A nanobody against a DUF4189 protein from Amycolatopsis taiwanensis

The target is a DUF4189 domain-containing protein from the bacterium Amycolatopsis taiwanensis.

Target sequence: MAYSMSMDAVSASVRPRLESAEMAAINSCRSTGMNNPQYQGDCQGAVWVNNGYAAVAVHRQDNAVTAWGGGWGSSADRASQEAINRCENQGMGSCLIRENWEINPGPGAIGGSWGG

Starting nanobody: QVQLVESGGGLVQAGGSLRLSCAASGSISSIINMGWYRQAPGKQRELVATISSTGGPVYADSVKGRFTISRDNAKNTVYLQMNSLKPEDTAVYYCRHMILEDGDLIPYWGQGTQVTVSS

Co-folded model of the target and the binder:
């Protein structure tokens, strides 16, 4: 999963290898930016998961995103809580879930947060 | 292409109930996640509820205990049961299906249905 704060854009890709999934998600995010004059070239990896859930949370002020966080977990609630916690740790205020997804949910969820 | 059609919106008095439906049609691959978002005038679109392919829901704090999301995978349809409605729930409600296409998760959006809650 990749995120751009300047566009408030989330992109996700599923690939057999983590590096391919990250690059595909970032490239998808960048493609969205090709026609968006607000895009500031800030597409980056947000969160990855295998056999689990992923989420992105944001803080908004005056319709602009001022903080974000990515989270993952073995349930949608755990992914959401981590995303909110990472977002709120930036000190801008209360964060809300922007988006969440699952990737082949099952036993042995693994993941990592790249940003936020 | 995939097309999403919302129905069930309208005008209701505070404390009332509505049930929203959203059906997907077209060339549909694997629907991973379904959800409802809403946008009040002058505000950004916000997540209301999502439901995973295995039936795990996520709710915004503002609707927990009042709204219930469900899905019918055979009909590619998501539902939102809205109880104890408040004027603050007034918004255009959009359904969204997250569909896996060639290794990418693609969001598809409906056109929106107006929900108006009068005091």

The site consists largely of strands, flanked by loops and helical residues. Along the target strand from I97 to I103, acidic E99 and E102 lie near aromatic W101. Target A12 to R15 adds a stretch running from strand into loop, while Y53, R60, N63 and the helix bearing A76 extend the surface.

The starting binder meets the W101 strand with all three complementarity-determining regions (CDRs) and some framework, and lays CDR3 along target A12 to R15. Residues are numbered sequentially along each chain, without an antibody scheme. All structures here are computer models, and the effects on binding are predicted from them rather than measured. Each candidate is made from the baseline, the best design so far, and compared with it.

1. S52A/S53T changes adjacent CDR2 serines. S52 rests against target E102, and S53 hydrogen-bonds to that glutamate through both backbone and side chain. The candidate scores below the baseline and is dropped. No reliable pose emerges, so a lost hydroxyl and an added branch both remain possible causes.

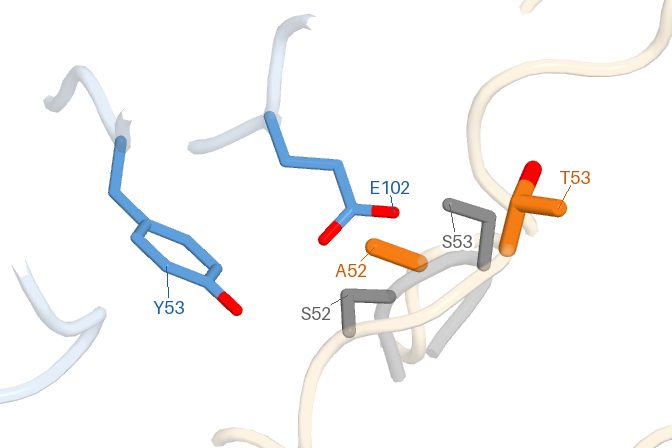
S52A/S53T near target Y53 and E102, with old side chains in gray, new ones in orange and target residues in blue. In every panel, a dashed line is a polar contact in that particular model; the discussion ignores those that don't recur across predictions.

2. R96I replaces the CDR3 arginine that forms a salt bridge with target E99. Computed binding goes down sharply, and R96 stays. The complex cannot be modelled with confidence, but a short, nonpolar isoleucine would presumably leave the carboxylate without its countercharge.

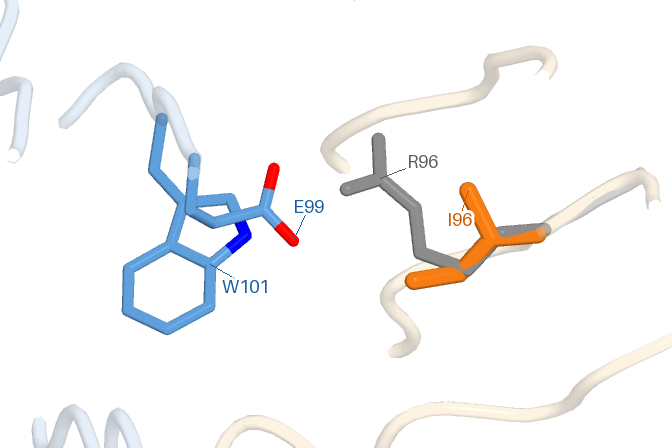
R96I laid onto the earlier design's pose, with target E99 and W101.

3. D104N neutralizes a CDR3 aspartate that hydrogen-bonds to target S13 and pairs with target R15. The mutation is predicted to be tolerated, with no clear gain, and is not kept. Asparagine retains the hydrogen bond without the salt bridge, while binder L105 gains contact with target V14. This charge pair appears more dispensable than the one at binder R96.

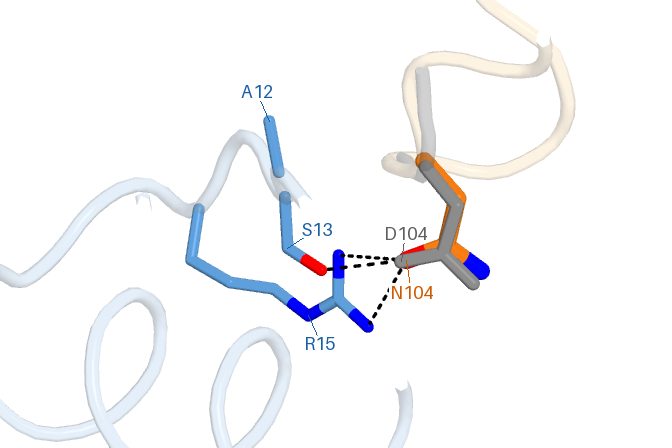
D104N beside target A12, S13 and R15.

4. G56D adds a side chain at a CDR2 position that has no consistent contact with the target. Computed binding goes up, and the candidate becomes the baseline. The aspartate lies against target Y53 and A76 and hydrogen-bonds to the A76 backbone. A carboxylate is well suited to the exposed amides at the start of a helix, which may explain the gain.

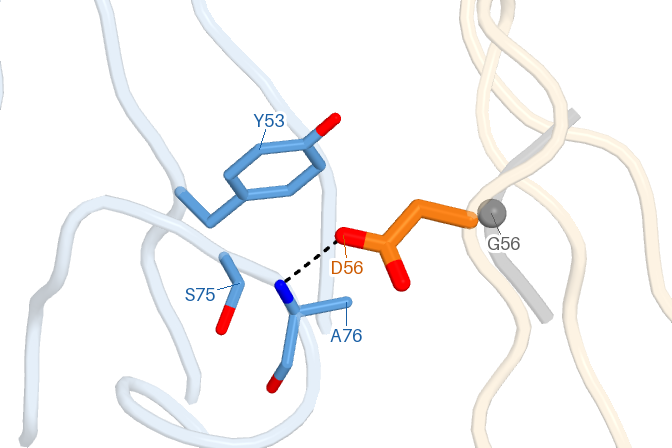
G56D with target Y53, S75 and A76.

5. S53R/G103V alters the serine bonded to target E102 and a CDR3 glycine whose backbone hydrogen-bonds to target R15 and the V14 main chain. The candidate is expected to be a much weaker binder and is discarded. Its pose is uncertain. Valine may disfavor a backbone shape open to glycine, though the arginine could also be responsible.

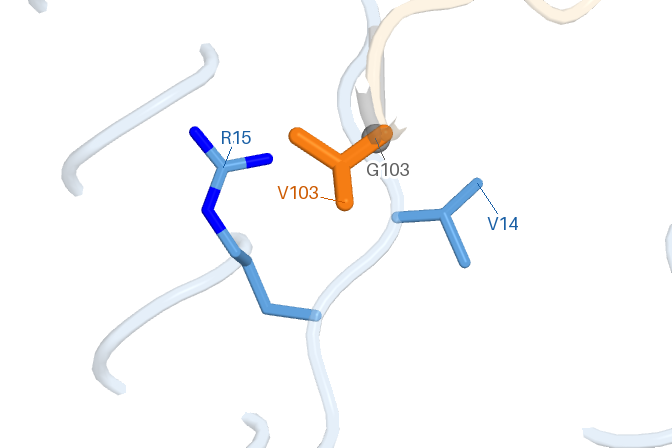
G103V beside target V14 and R15.

6. L105P replaces a CDR3 leucine that touches target A12 and W101 and shares a main-chain hydrogen bond with A12. The change is predicted to be damaging, so leucine remains. Proline keeps both neighbors but, having no amide hydrogen, loses the bond, a likely cause of the decline. Binder S52 and L100 also lose their packing against target E102 and V14, respectively.

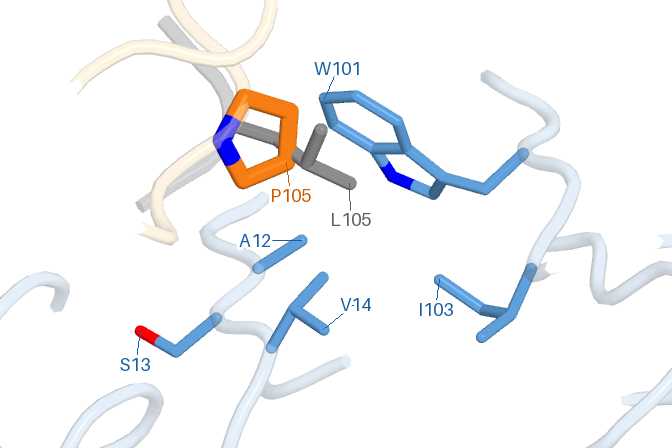
L105P among target A12, V14, W101 and I103.

7. D56S/L100E exchanges the aspartate seated on target Y53 and A76, along with a CDR3 leucine that meets target V14. Computed binding goes down, and the baseline stands. Serine only grazes Y53, glutamate hardly reaches V14, and binder S52 loses a hydrogen bond to Y53. Either loosened patch could account for the result.

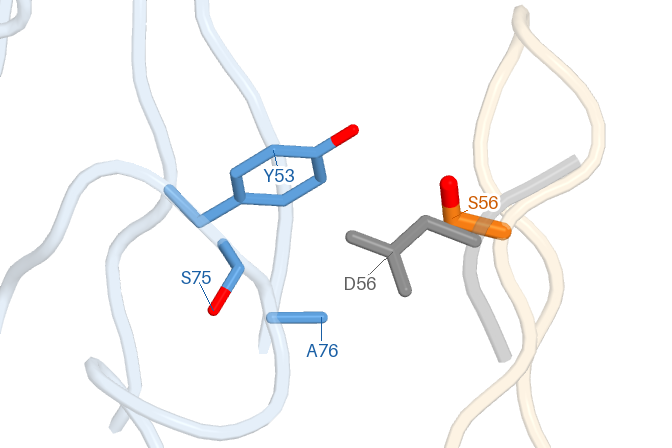
D56S near target Y53, S75 and A76.

8. L105F puts an aromatic ring in place of the leucine against target A12 and W101. The candidate scores about level with the baseline and is not adopted. Phenylalanine preserves the main-chain bond and reaches additionally to target S13, V14 and I103, but binder L100 loses contact with V14. The gains and the loss may offset each other.

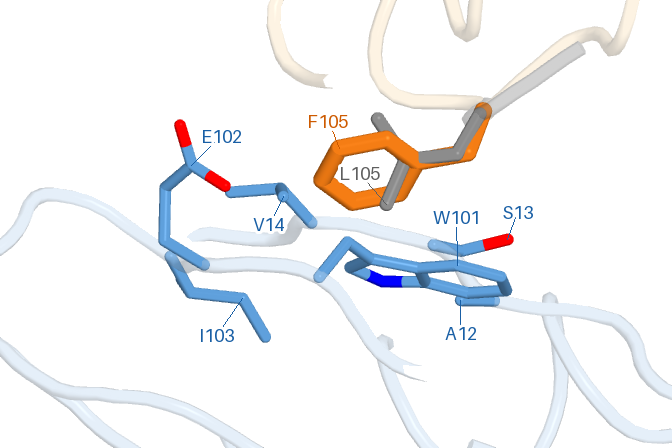
L105F with target A12, S13, V14, W101 and I103.

9. G103E/L105Q makes polar substitutions at the CDR3 residues that pair with the backbone of target V14 and A12. The pair is predicted to be severely damaging and is rejected. Without a dependable pose, the cause is open: glutamate may distort the loop, or glutamine may suit the nonpolar patch poorly.

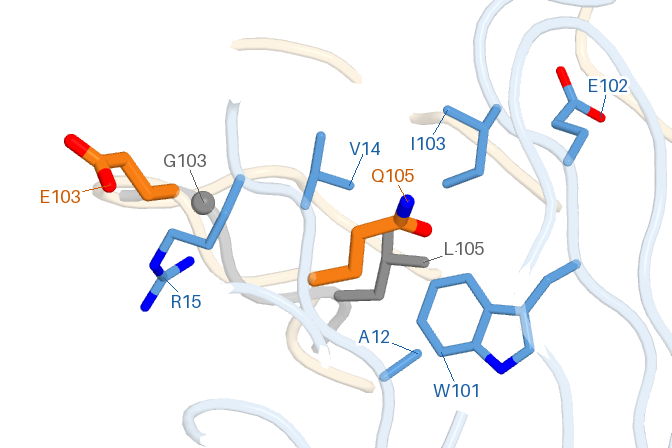
G103E/L105Q near target A12, V14, R15 and W101.

10. I32K changes a CDR1 isoleucine that lies against target E102. This candidate scores above the baseline and replaces it, carrying K32 forward with D56. Lysine still touches E102, and binder N33 gains hydrogen bonds to target N100 and E102, although binder S52 loses its E102 contact. A positive charge plausibly suits this acidic surface, even though no salt bridge appears.

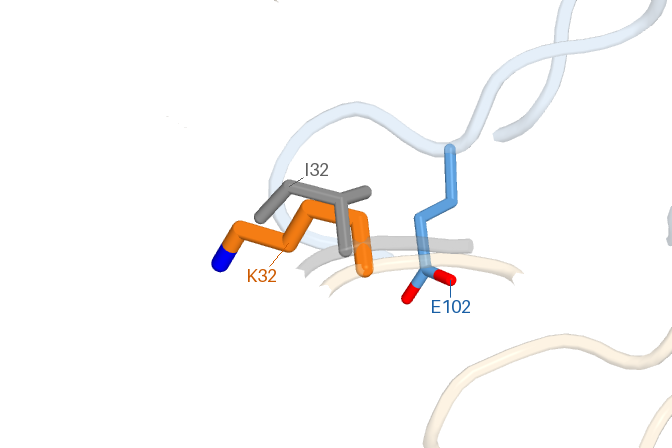
I32K beside target E102.

11. L100I swaps the leucine on target V14 for its isomer. Computed binding goes down steeply, and leucine is retained. Isoleucine only brushes V14, binder L105 loses contact with that valine, and binder N33 loses its backbone bond to target E102. Branching nearer the main chain may unsettle CDR3, but these contacts do not fully explain so large an effect.

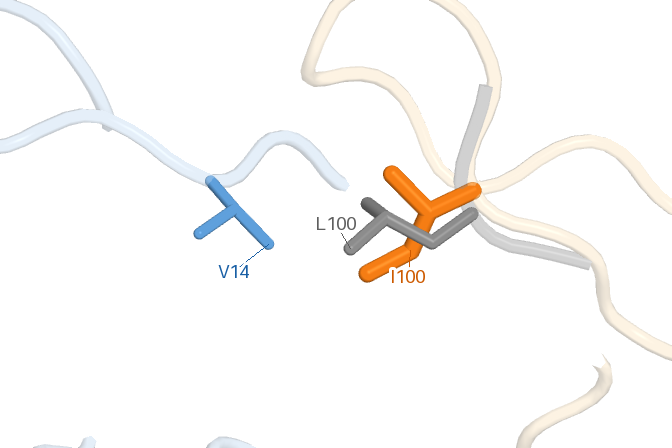
L100I beside target V14.

12. N33H/G103Y replaces the CDR1 asparagine bonded to target N100 and E102, and the glycine bonded to target V14 and R15. The candidate scores far below the baseline and is set aside. No trustworthy pose is found. Every substitution tried at binder G103 shares this outcome, suggesting a need for glycine, although each comes with a second mutation.

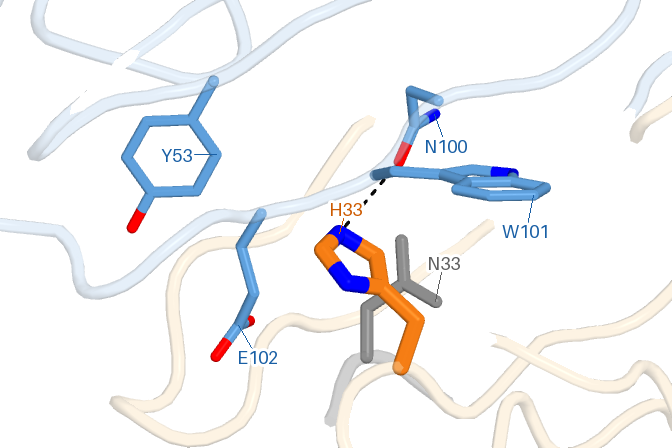
N33H with target Y53, N100, W101 and E102.

13. S52K/D102V changes a serine that now touches and hydrogen-bonds to target Y53, plus a CDR3 aspartate in marginal contact with target R15. A much weaker binder is expected, and neither mutation is kept. The binding geometry is unresolved. Lysine may be too long for the serine's space, but an effect of valine on CDR3 cannot be excluded.

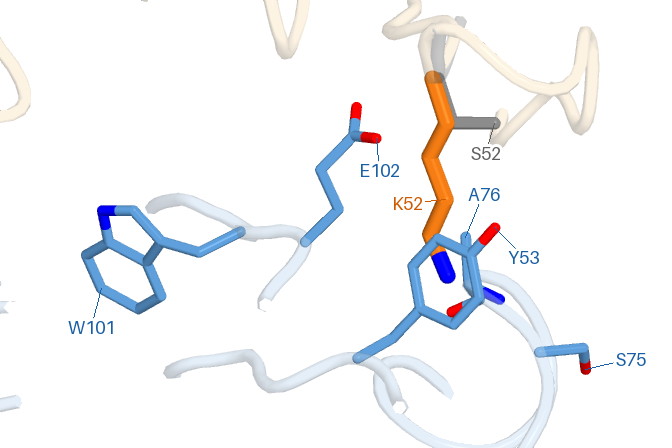
S52K laid onto the earlier design's pose, near target Y53, A76, W101 and E102.

14. L105P recurs on the baseline containing K32, where the leucine contacts target A12, V14 and W101 and bonds to the A12 backbone. Computed binding again goes down, leaving the baseline unchanged. Proline holds on to A12 and W101 but forfeits the bond, and both it and binder L100 lose target V14. The repeat supports a role for main-chain pairing here.

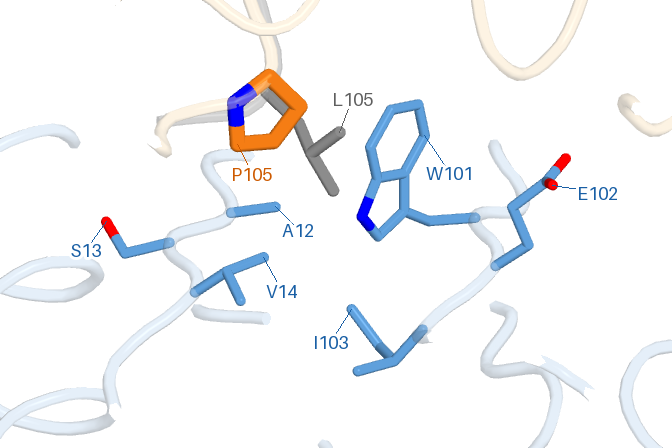
L105P near target A12, V14, W101 and I103.

15. V58L/M98V lengthens a CDR2 residue touching target A76 and shortens a CDR3 residue touching target E99 and W101. The combination is predicted to be advantageous and becomes the baseline. Leucine spans target A76, D77, S80 and N100, while valine stays on W101. Binder L47 gains contact with target I97 and binder N33 with W101, though some hydrogen bonds to target N100 disappear. Broader packing is a plausible reason, but neither mutation is tested alone.

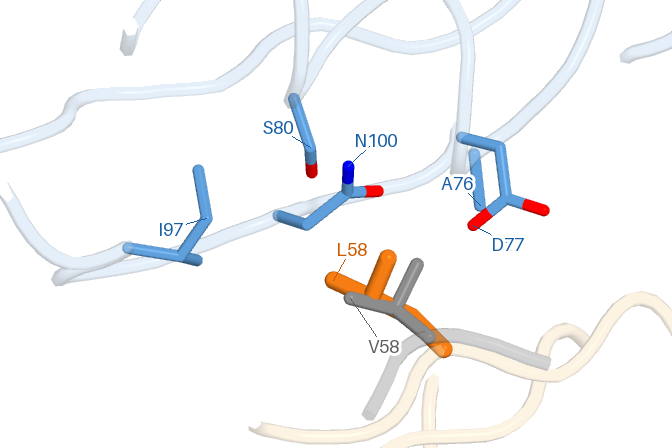
V58L among target A76, D77, S80, I97 and N100.

16. R96W substitutes tryptophan for the arginine paired with target E99. The candidate scores far below the baseline and is dropped. The ring settles against target W101, the pose shifts, and E99 loses both the salt bridge and its hydrogen bond from binder Y37. Aromatic contact seems unable to replace these polar partners.

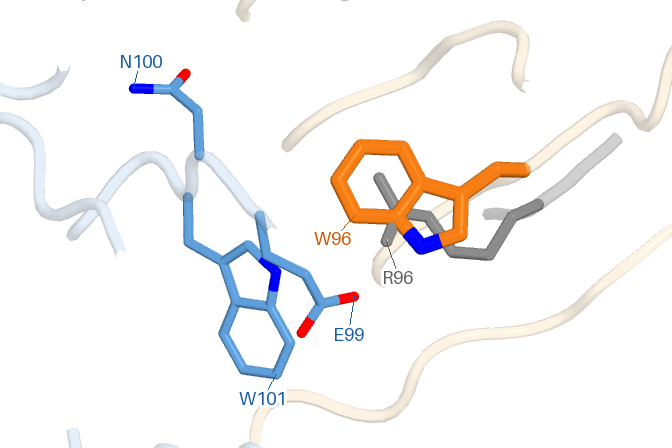
R96W with target E99, N100 and W101.

17. S53H enlarges the serine whose backbone and side chain bond to target E102. Computed binding is essentially unchanged, so serine stays. Histidine keeps both bonds and leans on target E102 and P105, while backbone bonds from binder N33 to E102 and from binder G42 to target N63 are lost. The position appears to accept a larger residue that preserves its hydrogen bonding.

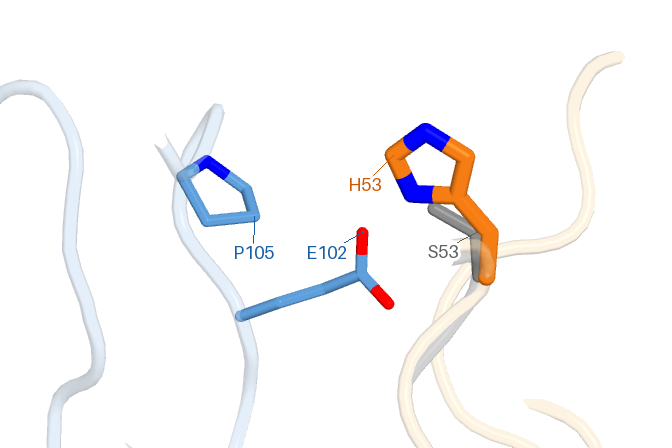
S53H beside target E102 and P105.

18. R96I is now made in the current baseline, where the arginine still pairs with target E99. It is predicted to be highly damaging and is rejected. Isoleucine finds no lasting contact with the target. New contacts from binder Y37 to target R98 and from binder P107 to target W101 apparently cannot make up for the salt bridge.

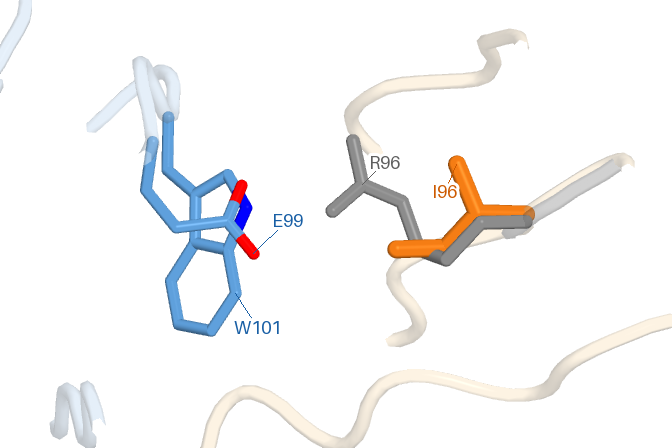
R96I near target E99 and W101.

19. K32R exchanges the lysine against target E102 for another basic residue. The candidate scores about the same as the baseline, and lysine is kept. Arginine maintains the contact and adds a hydrogen bond to the target I103 backbone, but backbone bonds from binder N33 and G42 are lost. Either positive side chain seems to serve.

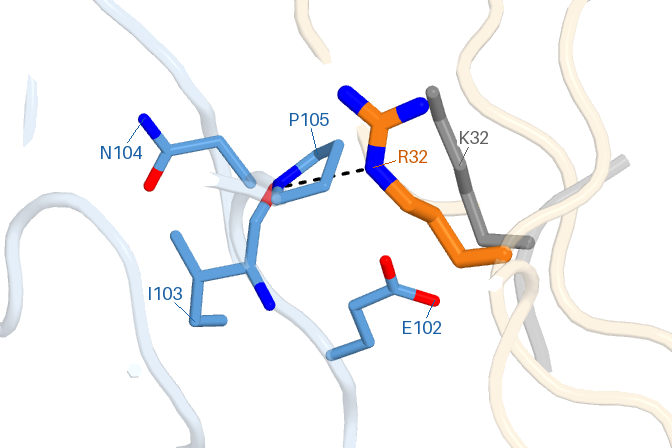
K32R with target E102, I103, N104 and P105.

The best design overall is candidate 15, which carries I32K/G56D/V58L/M98V. Its interface is modelled with confidence, and it is expected to be a much stronger binder than the starting nanobody.

Final sequence: QVQLVESGGGLVQAGGSLRLSCAASGSISSIKNMGWYRQAPGKQRELVATISSTGDPLYADSVKGRFTISRDNAKNTVYLQMNSLKPEDTAVYYCRHVILEDGDLIPYWGQGTQVTVSS

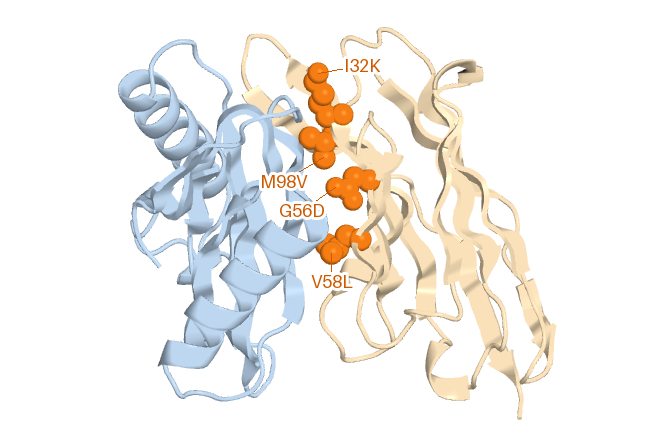
The final complex, with the target in pale blue, the binder in pale orange and the side chains that differ from the start as orange spheres.

The predictions favor a binder that meets the target's acidic strand with positive charge and hydrogen bonds. The clearest preference is for binder R96 opposite target E99, where isoleucine and tryptophan both carry large penalties. Near target E102, the favored binder has lysine or arginine at 32, retains N33 and S52, and has serine or histidine at 53. At the target's A76 helix, aspartate is favored at binder position 56, as is leucine at 58 when accompanied by valine at 98 against target W101.

Along target A12 to R15, the models favor intact backbone pairing and a close nonpolar fit: leucine at binder position 100, leucine or phenylalanine at 105, and probably glycine at 103. Position 104 accepts aspartate or asparagine. The changes to avoid are loss of R96, isoleucine at 100 and proline at 105. Substitutions at 52 and 103, and polar residues at 100 and 105, also look unfavorable, though that evidence comes only from paired mutations.